# Designing a nanobody against an ArsR/SmtB family regulator

The target is an ArsR/SmtB family metalloregulatory transcription factor from Rubrobacter: MRPMHGTRRTRPAEAGPADAHIAPEIREASELLKVLGDLTRMRLLCALLREGELSVGGLQAALGMSQSAVSHQLRVLRDARLVGFERSGKTVRYSLADDHVRDLLRVVLEHARHD

The starting binder is a nanobody: QVQLVESGGGMVQPGGSLRLSCAASGFSFRFHGMSWVRRAPGKGPEWVSYIYSNGGIILYADSVKGRFTISRDNAKNTLYLQMNSLKPEDTALYYCARDARGGYGRIYWGQGTQVTVSS

Folding the sequences together gives this model.
């Protein structure tokens, strides 16, 4: 128990010690895993893992979803740095952002498939 | 359409060097990890090296560590393999591959470039 009554004035260090000790990358990893914890987003990411890259139309067909629903999920995934995209003329094609994302998905899928 | 075109093969004496190139088109090269794979006469394919899409992590087969260097230029959509201290056992058809590693995803191959190391 930290003494709060004697000298409450240790420079700003008395704010939640657990929060003060959390490395930023651990917090960011926690937020990333929350994004991954959605079945629709996992289905989308696995389609990209399997196919390499897909247009929005390709993702619609693979997932059975509307264009607006796919676009919404892609925005969430882009903001989490899980997917990237490239324009080619009128077409936008999406891929997994890098090989760390691919490795993460593979390990998770292998663990889930045990049996 | 994914295309991978290897070049730079040839005949070289033991101890010599060659640099292989692979021109990639038809996909977003900068988002995909790439491999070199080789097939020696009468043998199955042997993985040689892998490089992450951003170049951040590089892996080599034990048989080529210290002698071969994989690199990529994402602005030019080109993969490279610098091969030094070549040995007769390096004689093979060398393929560039878009490789997801770990058994997930489709693998695309080029037609290969022949490397022959003999005195």

The site spans helices, strands and loops. It includes an acidic stretch (Glu51, Glu53) beside Leu49, a strand surface (Gly84 to Glu86, Ser95), and a helical face of mixed charge (Asp99, His100, Arg102, Asp103, Arg106, Glu110).

All structures and binding outcomes here come from computation rather than experiment. Each candidate is compared with the parent sequence, the best design so far. Substitutions are always in the binder, and numbering runs sequentially along each chain instead of following an antibody scheme.

## 1. Position 31

The first candidate has tryptophan in place of Phe31 in CDR1. The starting design has no reliable placement on the target, so the phenylalanine has no known partners. The result is a predicted loss. The candidate cannot be placed either, leaving no contacts to explain the difference.

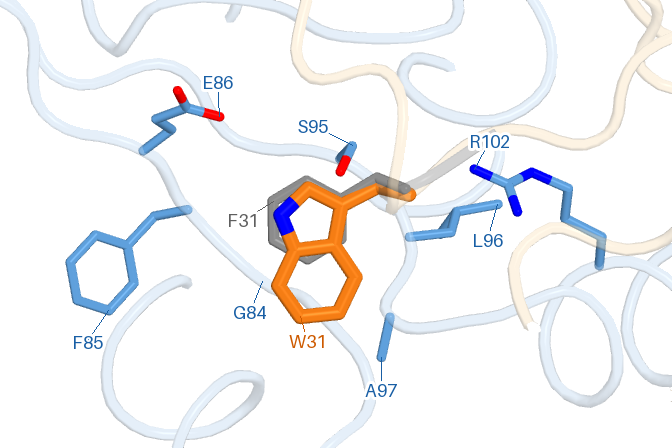
Tryptophan (orange) in place of Phe31 (gray), with target residues including Phe85, Ser95 and Arg102 (blue). In every panel, a dashed line is a polar contact in that particular model; a bond that most other predictions lack is treated as absent in the text.

## 2. Position 105

Glutamate goes in place of Gly105, a CDR3 residue also without assignable contacts. This brings a predicted gain, and the candidate becomes the parent sequence. Glu105 rests against target Leu49 and forms a salt bridge with target Arg106. Its methylene groups and terminal charge probably supply an anchor that glycine cannot.

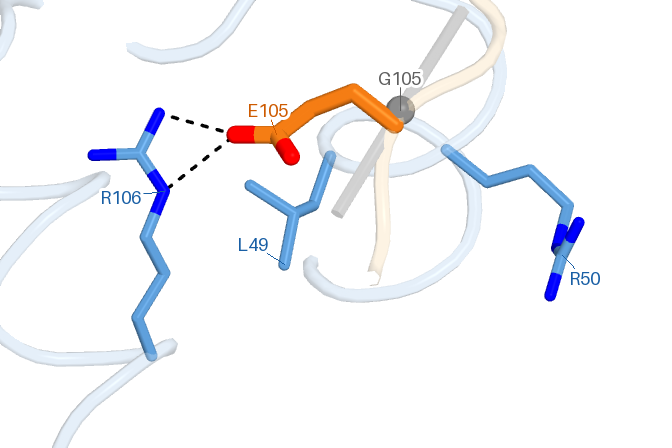
Glutamate in place of Gly105, with target Leu49, Arg50 and Arg106.

## 3. Positions 28, 31, 54 and 103

This candidate has threonine in place of Ser28, tryptophan in place of Phe31, aspartate in place of Asn54 and arginine in place of Gly103. Ser28 hydrogen-bonds to target Glu53 and Glu86, while Phe31 lies on target Gly84, Phe85 and Ser95. The other two lack steady partners.

Together they give a predicted gain, and all four are carried forward. Arg103 forms a salt bridge with target Glu110, although it also approaches the like-charged target Arg113. Binder Tyr104 gains a hydrogen bond to the backbone of target Leu109 but leaves target Arg106. Thr28 keeps only the Glu53 bonds, Trp31 covers Gly84 and Ser95, and Asp54 remains free. The new salt bridge plausibly helps, but its effect is not isolated.

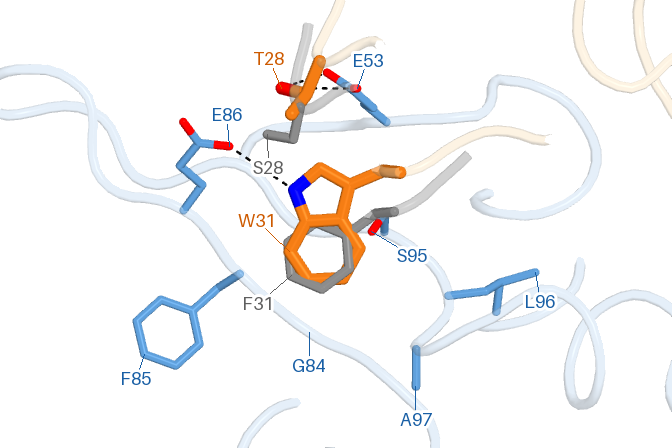
Tryptophan in place of Phe31 and threonine in place of Ser28, with target Glu53, Gly84, Glu86 and Ser95.

## 4. Position 31

Phenylalanine returns in place of Trp31, which touches target Gly84 and Ser95. Predicted binding is essentially unchanged, and the parent sequence stays. Phe31 lies against target Phe85 and Ser95 and keeps the backbone hydrogen bond to target Arg102. Either ring seems adequate, suggesting that the previous gain comes from the other substitutions.

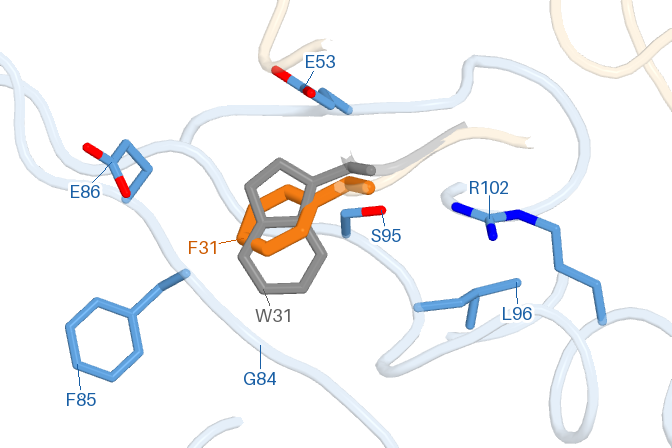
Phenylalanine in place of Trp31, with target Gly84, Phe85, Ser95 and Arg102.

## 5. Positions 27 and 52

Tryptophan stands in place of Phe27, which grazes target Glu53, and leucine in place of Tyr52, which lies against target Asp99 and His100 and hydrogen-bonds to target Asp103. A large predicted loss follows, with no dependable binding geometry. Losing tyrosine's ring and hydroxyl from CDR2 may be responsible, as may the added bulk in CDR1.

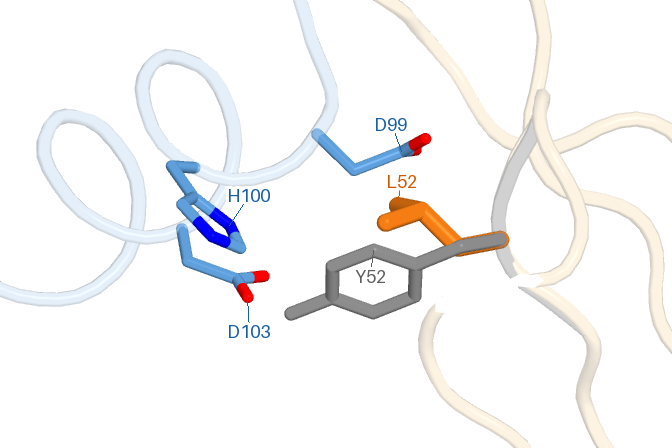
Leucine in place of Tyr52, overlaid on the parent's pose, with target Asp99, His100 and Asp103.

## 6. Positions 101 and 103

Glycine goes in place of both Arg101 and Arg103, CDR3 residues that form salt bridges with target Asp103 and Glu110, respectively. The pair produces a predicted loss. Gly101 only brushes target Arg106, Gly103 has no lasting contact, and several contacts shift elsewhere. Removing both bridges probably costs more than the new hydrogen bonds from binder Thr28 and Tyr104 return, and the glycines may loosen the loop.

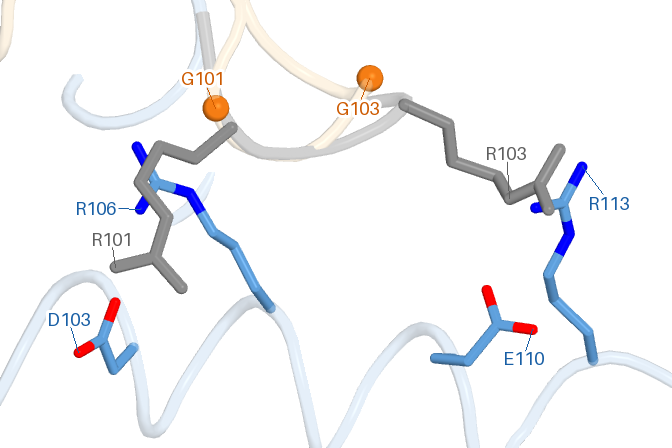
Glycine in place of Arg101 and Arg103, with target Asp103, Arg106, Glu110 and Arg113.

## 7. Positions 30, 57 and 98

Here lysine is in place of Arg30, glutamine in place of Ile57 and tyrosine in place of Arg98. Arg30 pairs with target Glu86, Ile57 skims target His100, and Arg98 hydrogen-bonds to the backbone of target Glu51. The predicted loss is large, and the complex can no longer be modelled reliably. Disrupting the arginines' polar contacts is a reasonable explanation, though no single substitution can be blamed.

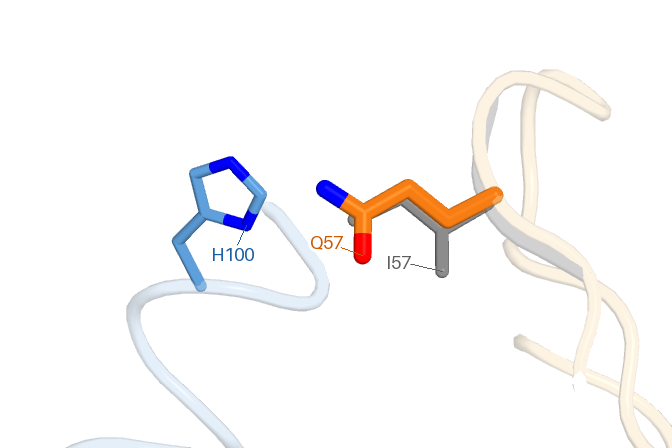
Glutamine in place of Ile57, overlaid on the parent's pose, with target His100.

## 8. Positions 31, 100, 105 and 107

The substitutions are phenylalanine in place of Trp31, leucine in place of Ala100, valine in place of Glu105 and threonine in place of Ile107. Trp31 sits on the target's strands, Glu105 engages target Leu49 and Arg106, and the others have no stable contacts.

This set gives a predicted loss. Phe31 still covers the strands, while Leu100 and Thr107 find no partners. Val105 retains the contact with target Leu49 but cannot form a salt bridge. Since phenylalanine alone is neutral in candidate 4, the missing charge is the likeliest cause.

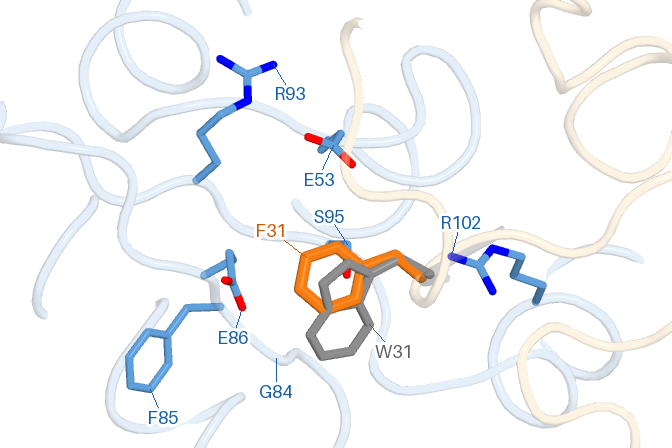
Phenylalanine in place of Trp31, with target Phe85, Glu86, Ser95 and Arg102.

## 9. Positions 28, 101, 102 and 105

This candidate carries serine in place of Thr28 and Gly102, and glycine in place of Arg101 and Glu105. Thr28 bonds to target Glu53, and Gly102 lightly touches target Arg106. Arg101 and Glu105 form salt bridges with target Asp103 and Arg106, respectively. The outcome is a large predicted loss, without a credible docking arrangement. Undoing the substitution from candidate 2 probably contributes.

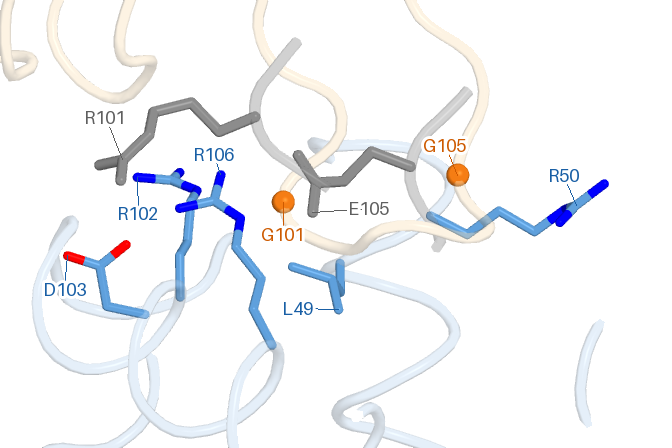
Glycine in place of Glu105 and Arg101, overlaid on the parent's pose, with target Leu49, Asp103 and Arg106.

## 10. Positions 31 and 106

Leucine goes in place of Trp31, on the target's strands, and lysine in place of binder Arg106, which makes a backbone hydrogen bond with target Arg50 and a salt bridge with target Glu51. A large predicted loss results, and the binder's position becomes uncertain. Preserving hydrophobicity and charge is apparently not enough: the flat ring, arginine's branched tip or both may matter.

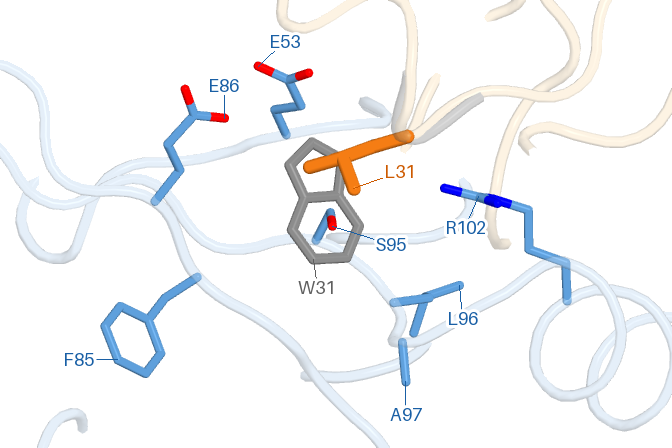
Leucine in place of Trp31, overlaid on the parent's pose, with target Phe85, Glu86 and Ser95.

## 11. Positions 31 and 53

Asparagine appears in place of both Trp31, which covers target Gly84 and Ser95, and Ser53, which hydrogen-bonds to target Asp99 through backbone and side chain. The candidate shows a large predicted loss and no settled orientation. Asparagine may be too small and polar to replace the ring, or too long to reproduce serine's bonding.

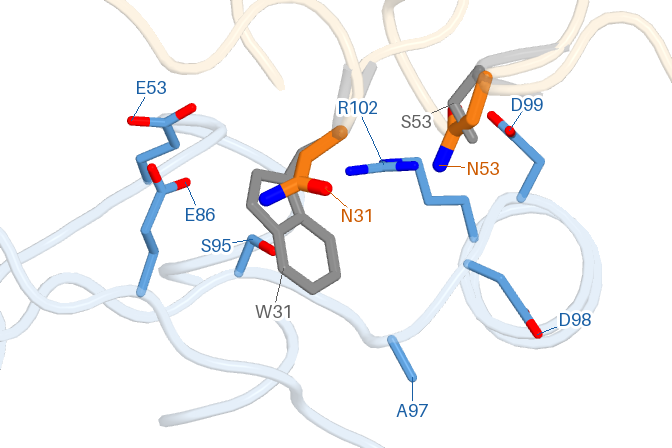
Asparagine in place of Trp31 and Ser53, overlaid on the parent's pose, with target Ser95, Asp99 and Arg102.

## 12. Positions 30, 50, 57 and 98

Lysine is in place of Arg30, leucine in place of Tyr50 and Ile57, and methionine in place of Arg98. In that order, the old residues contact target Glu86, Asp99, His100 (faintly) and Glu51. The predicted loss is large, leaving no trustworthy interface to inspect. The arginines removed in candidate 7 are again suspects, along with Tyr50, whose hydrogen bond leucine cannot make.

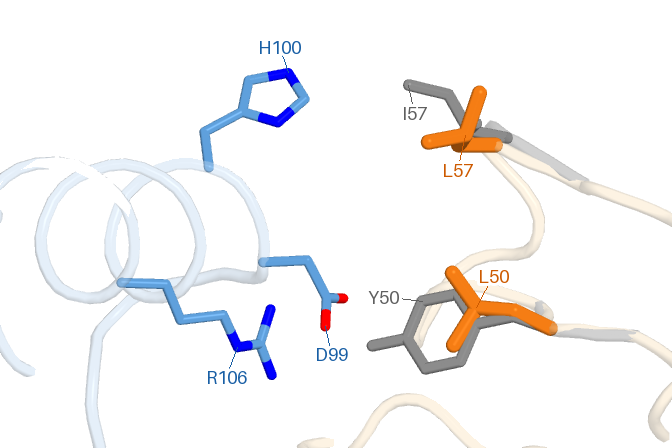
Leucine in place of Tyr50 and Ile57, overlaid on the parent's pose, with target Asp99, His100 and Arg106.

## 13. Positions 100 and 102

The parent sequence, still candidate 3, receives leucine in place of Ala100, which has no steady partner, and serine in place of Gly102, which grazes target Arg106. A predicted gain makes this the new parent sequence. Ser102 now presses against target Arg106, while Leu100 makes no lasting contact. Closer packing or a stiffer CDR3 could explain the gain. Both substitutions occur earlier in losing combinations, which shows how a group can mask the value of its members.

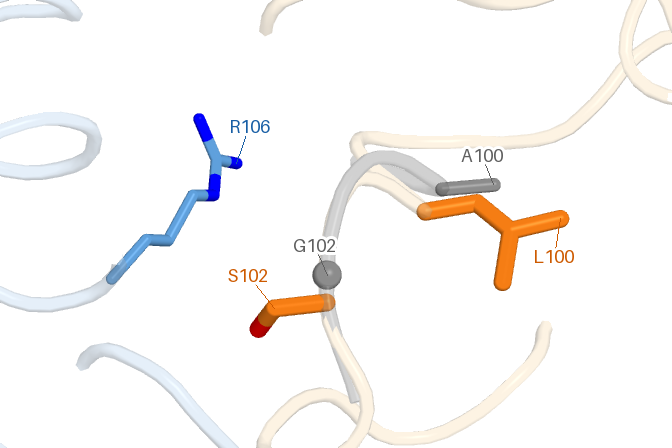
Serine in place of Gly102 and leucine in place of Ala100, with target Arg106.

## 14. Positions 52 and 54

Arginine goes in place of Tyr52, which contacts target Asp99, His100 and Asp103, and tyrosine in place of Asp54, which just reaches target Asp99. This causes a large predicted loss, with no convincing bound model. Arginine might seem suited to an acidic patch, but its charge may not compensate for tyrosine's shape. The larger residue at position 54 could also interfere.

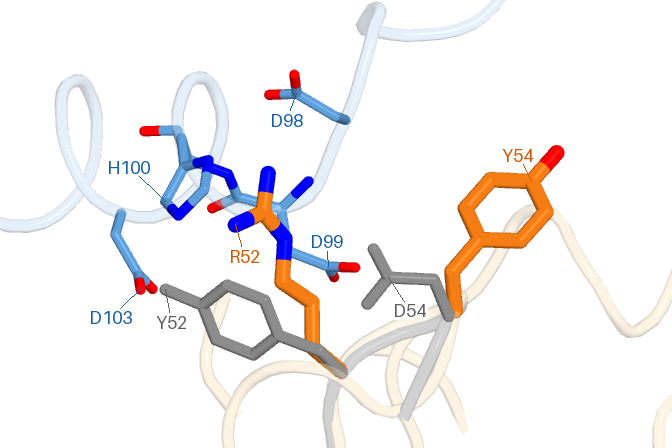
Arginine in place of Tyr52 and tyrosine in place of Asp54, overlaid on the parent's pose, with target Asp99, His100 and Asp103.

## 15. Positions 31, 52 and 102

This candidate has threonine in place of Trp31, histidine in place of Tyr52 and aspartate in place of Ser102. The old residues meet the target's strands, its Asp99 to Asp103 patch and its Arg106, respectively. A large predicted loss accompanies an unresolved binding mode. Shrinking both aromatic residues probably outweighs any attraction between the new aspartate and target Arg106.

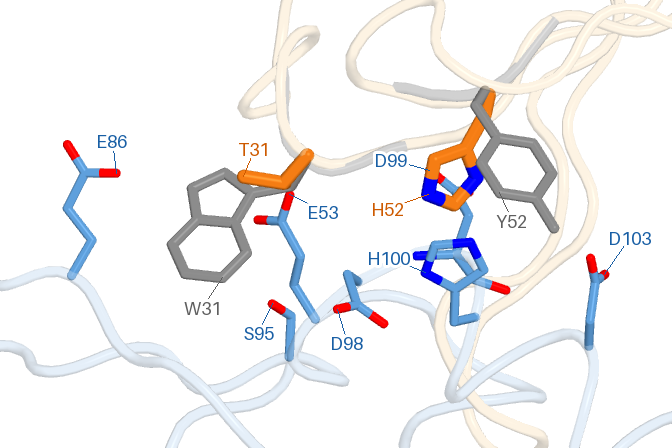
Threonine in place of Trp31 and histidine in place of Tyr52, overlaid on the parent's pose, with target Ser95, Asp99, His100 and Asp103.

## 16. Positions 55, 57 and 101

Serine goes in place of Gly55, lysine in place of Ile57 and isoleucine in place of Arg101. The first two have no steady contacts in this parent sequence. Arg101, no longer paired with target Asp103, lies against the like-charged target Arg106.

The predicted gain is large, and all three are kept. Lys57 forms a salt bridge with target Asp103, while Ser55 and Ile101 have no stable partners. Binder Leu100 takes over from Ser102 against target Arg106, and binder Tyr104 adds a hydrogen bond to the backbone of target Glu110. The likely explanation combines a new attraction with relief from repulsion, though their shares cannot be separated.

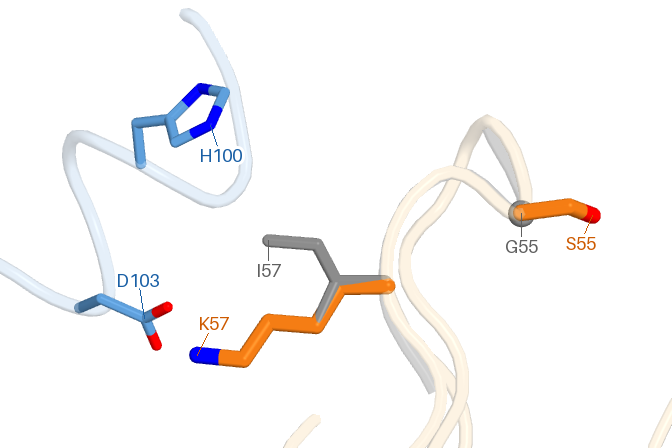
Lysine in place of Ile57 and serine in place of Gly55, with target His100 and Asp103.

## What the predictions favor

Candidate 16 is the best design overall, with a confidently modelled interface and a large predicted gain over the start: QVQLVESGGGMVQPGGSLRLSCAASGFTFRWHGMSWVRRAPGKGPEWVSYIYSDSGKILYADSVKGRFTISRDNAKNTLYLQMNSLKPEDTALYYCARDLISRYERIYWGQGTQVTVSS

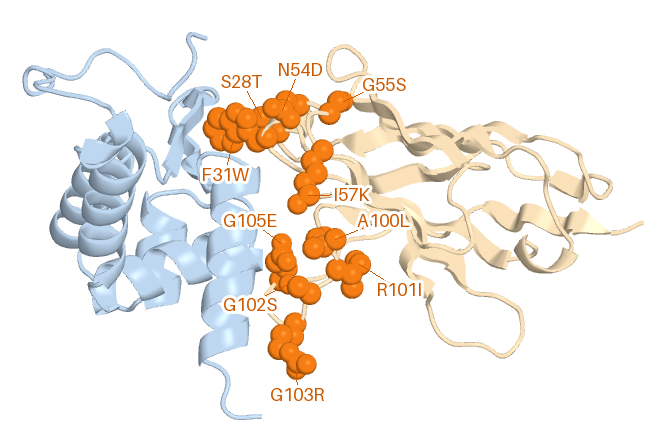
The final complex, with the target pale blue, the binder pale orange and side chains that differ from the start as orange spheres.

The predictions favor charges matched locally to the target. An acid at binder position 105, pairing with target Arg106 beside Leu49, has the most direct support. Binder Asp99 likewise meets target Arg102. Basic binder residues Arg30, Lys57, Arg103 and Arg106 meet target Glu86, Asp103, Glu110 and Glu51, respectively.

Aromatic rings supply much of the packing: tryptophan or phenylalanine at binder position 31 on the strands, Tyr52 by target His100, and Tyr104 by target Leu109 and Glu110. Hydrogen bonds join binder Thr28 and His32 to target Glu53, binder Tyr50 and Ser53 to target Asp99, and binder Arg98 to the backbone of target Glu51. Near target Arg106, uncharged residues at binder positions 100 to 102 appear suitable once Lys57 serves target Asp103.

The predictions disfavor nonaromatic residues at binder position 31, removal of the acid at 105, and replacement of Tyr52 or the arginines at 30, 98, 103 and 106. Most of these warnings rest on combined substitutions, so they mark positions to treat cautiously without proving each one essential.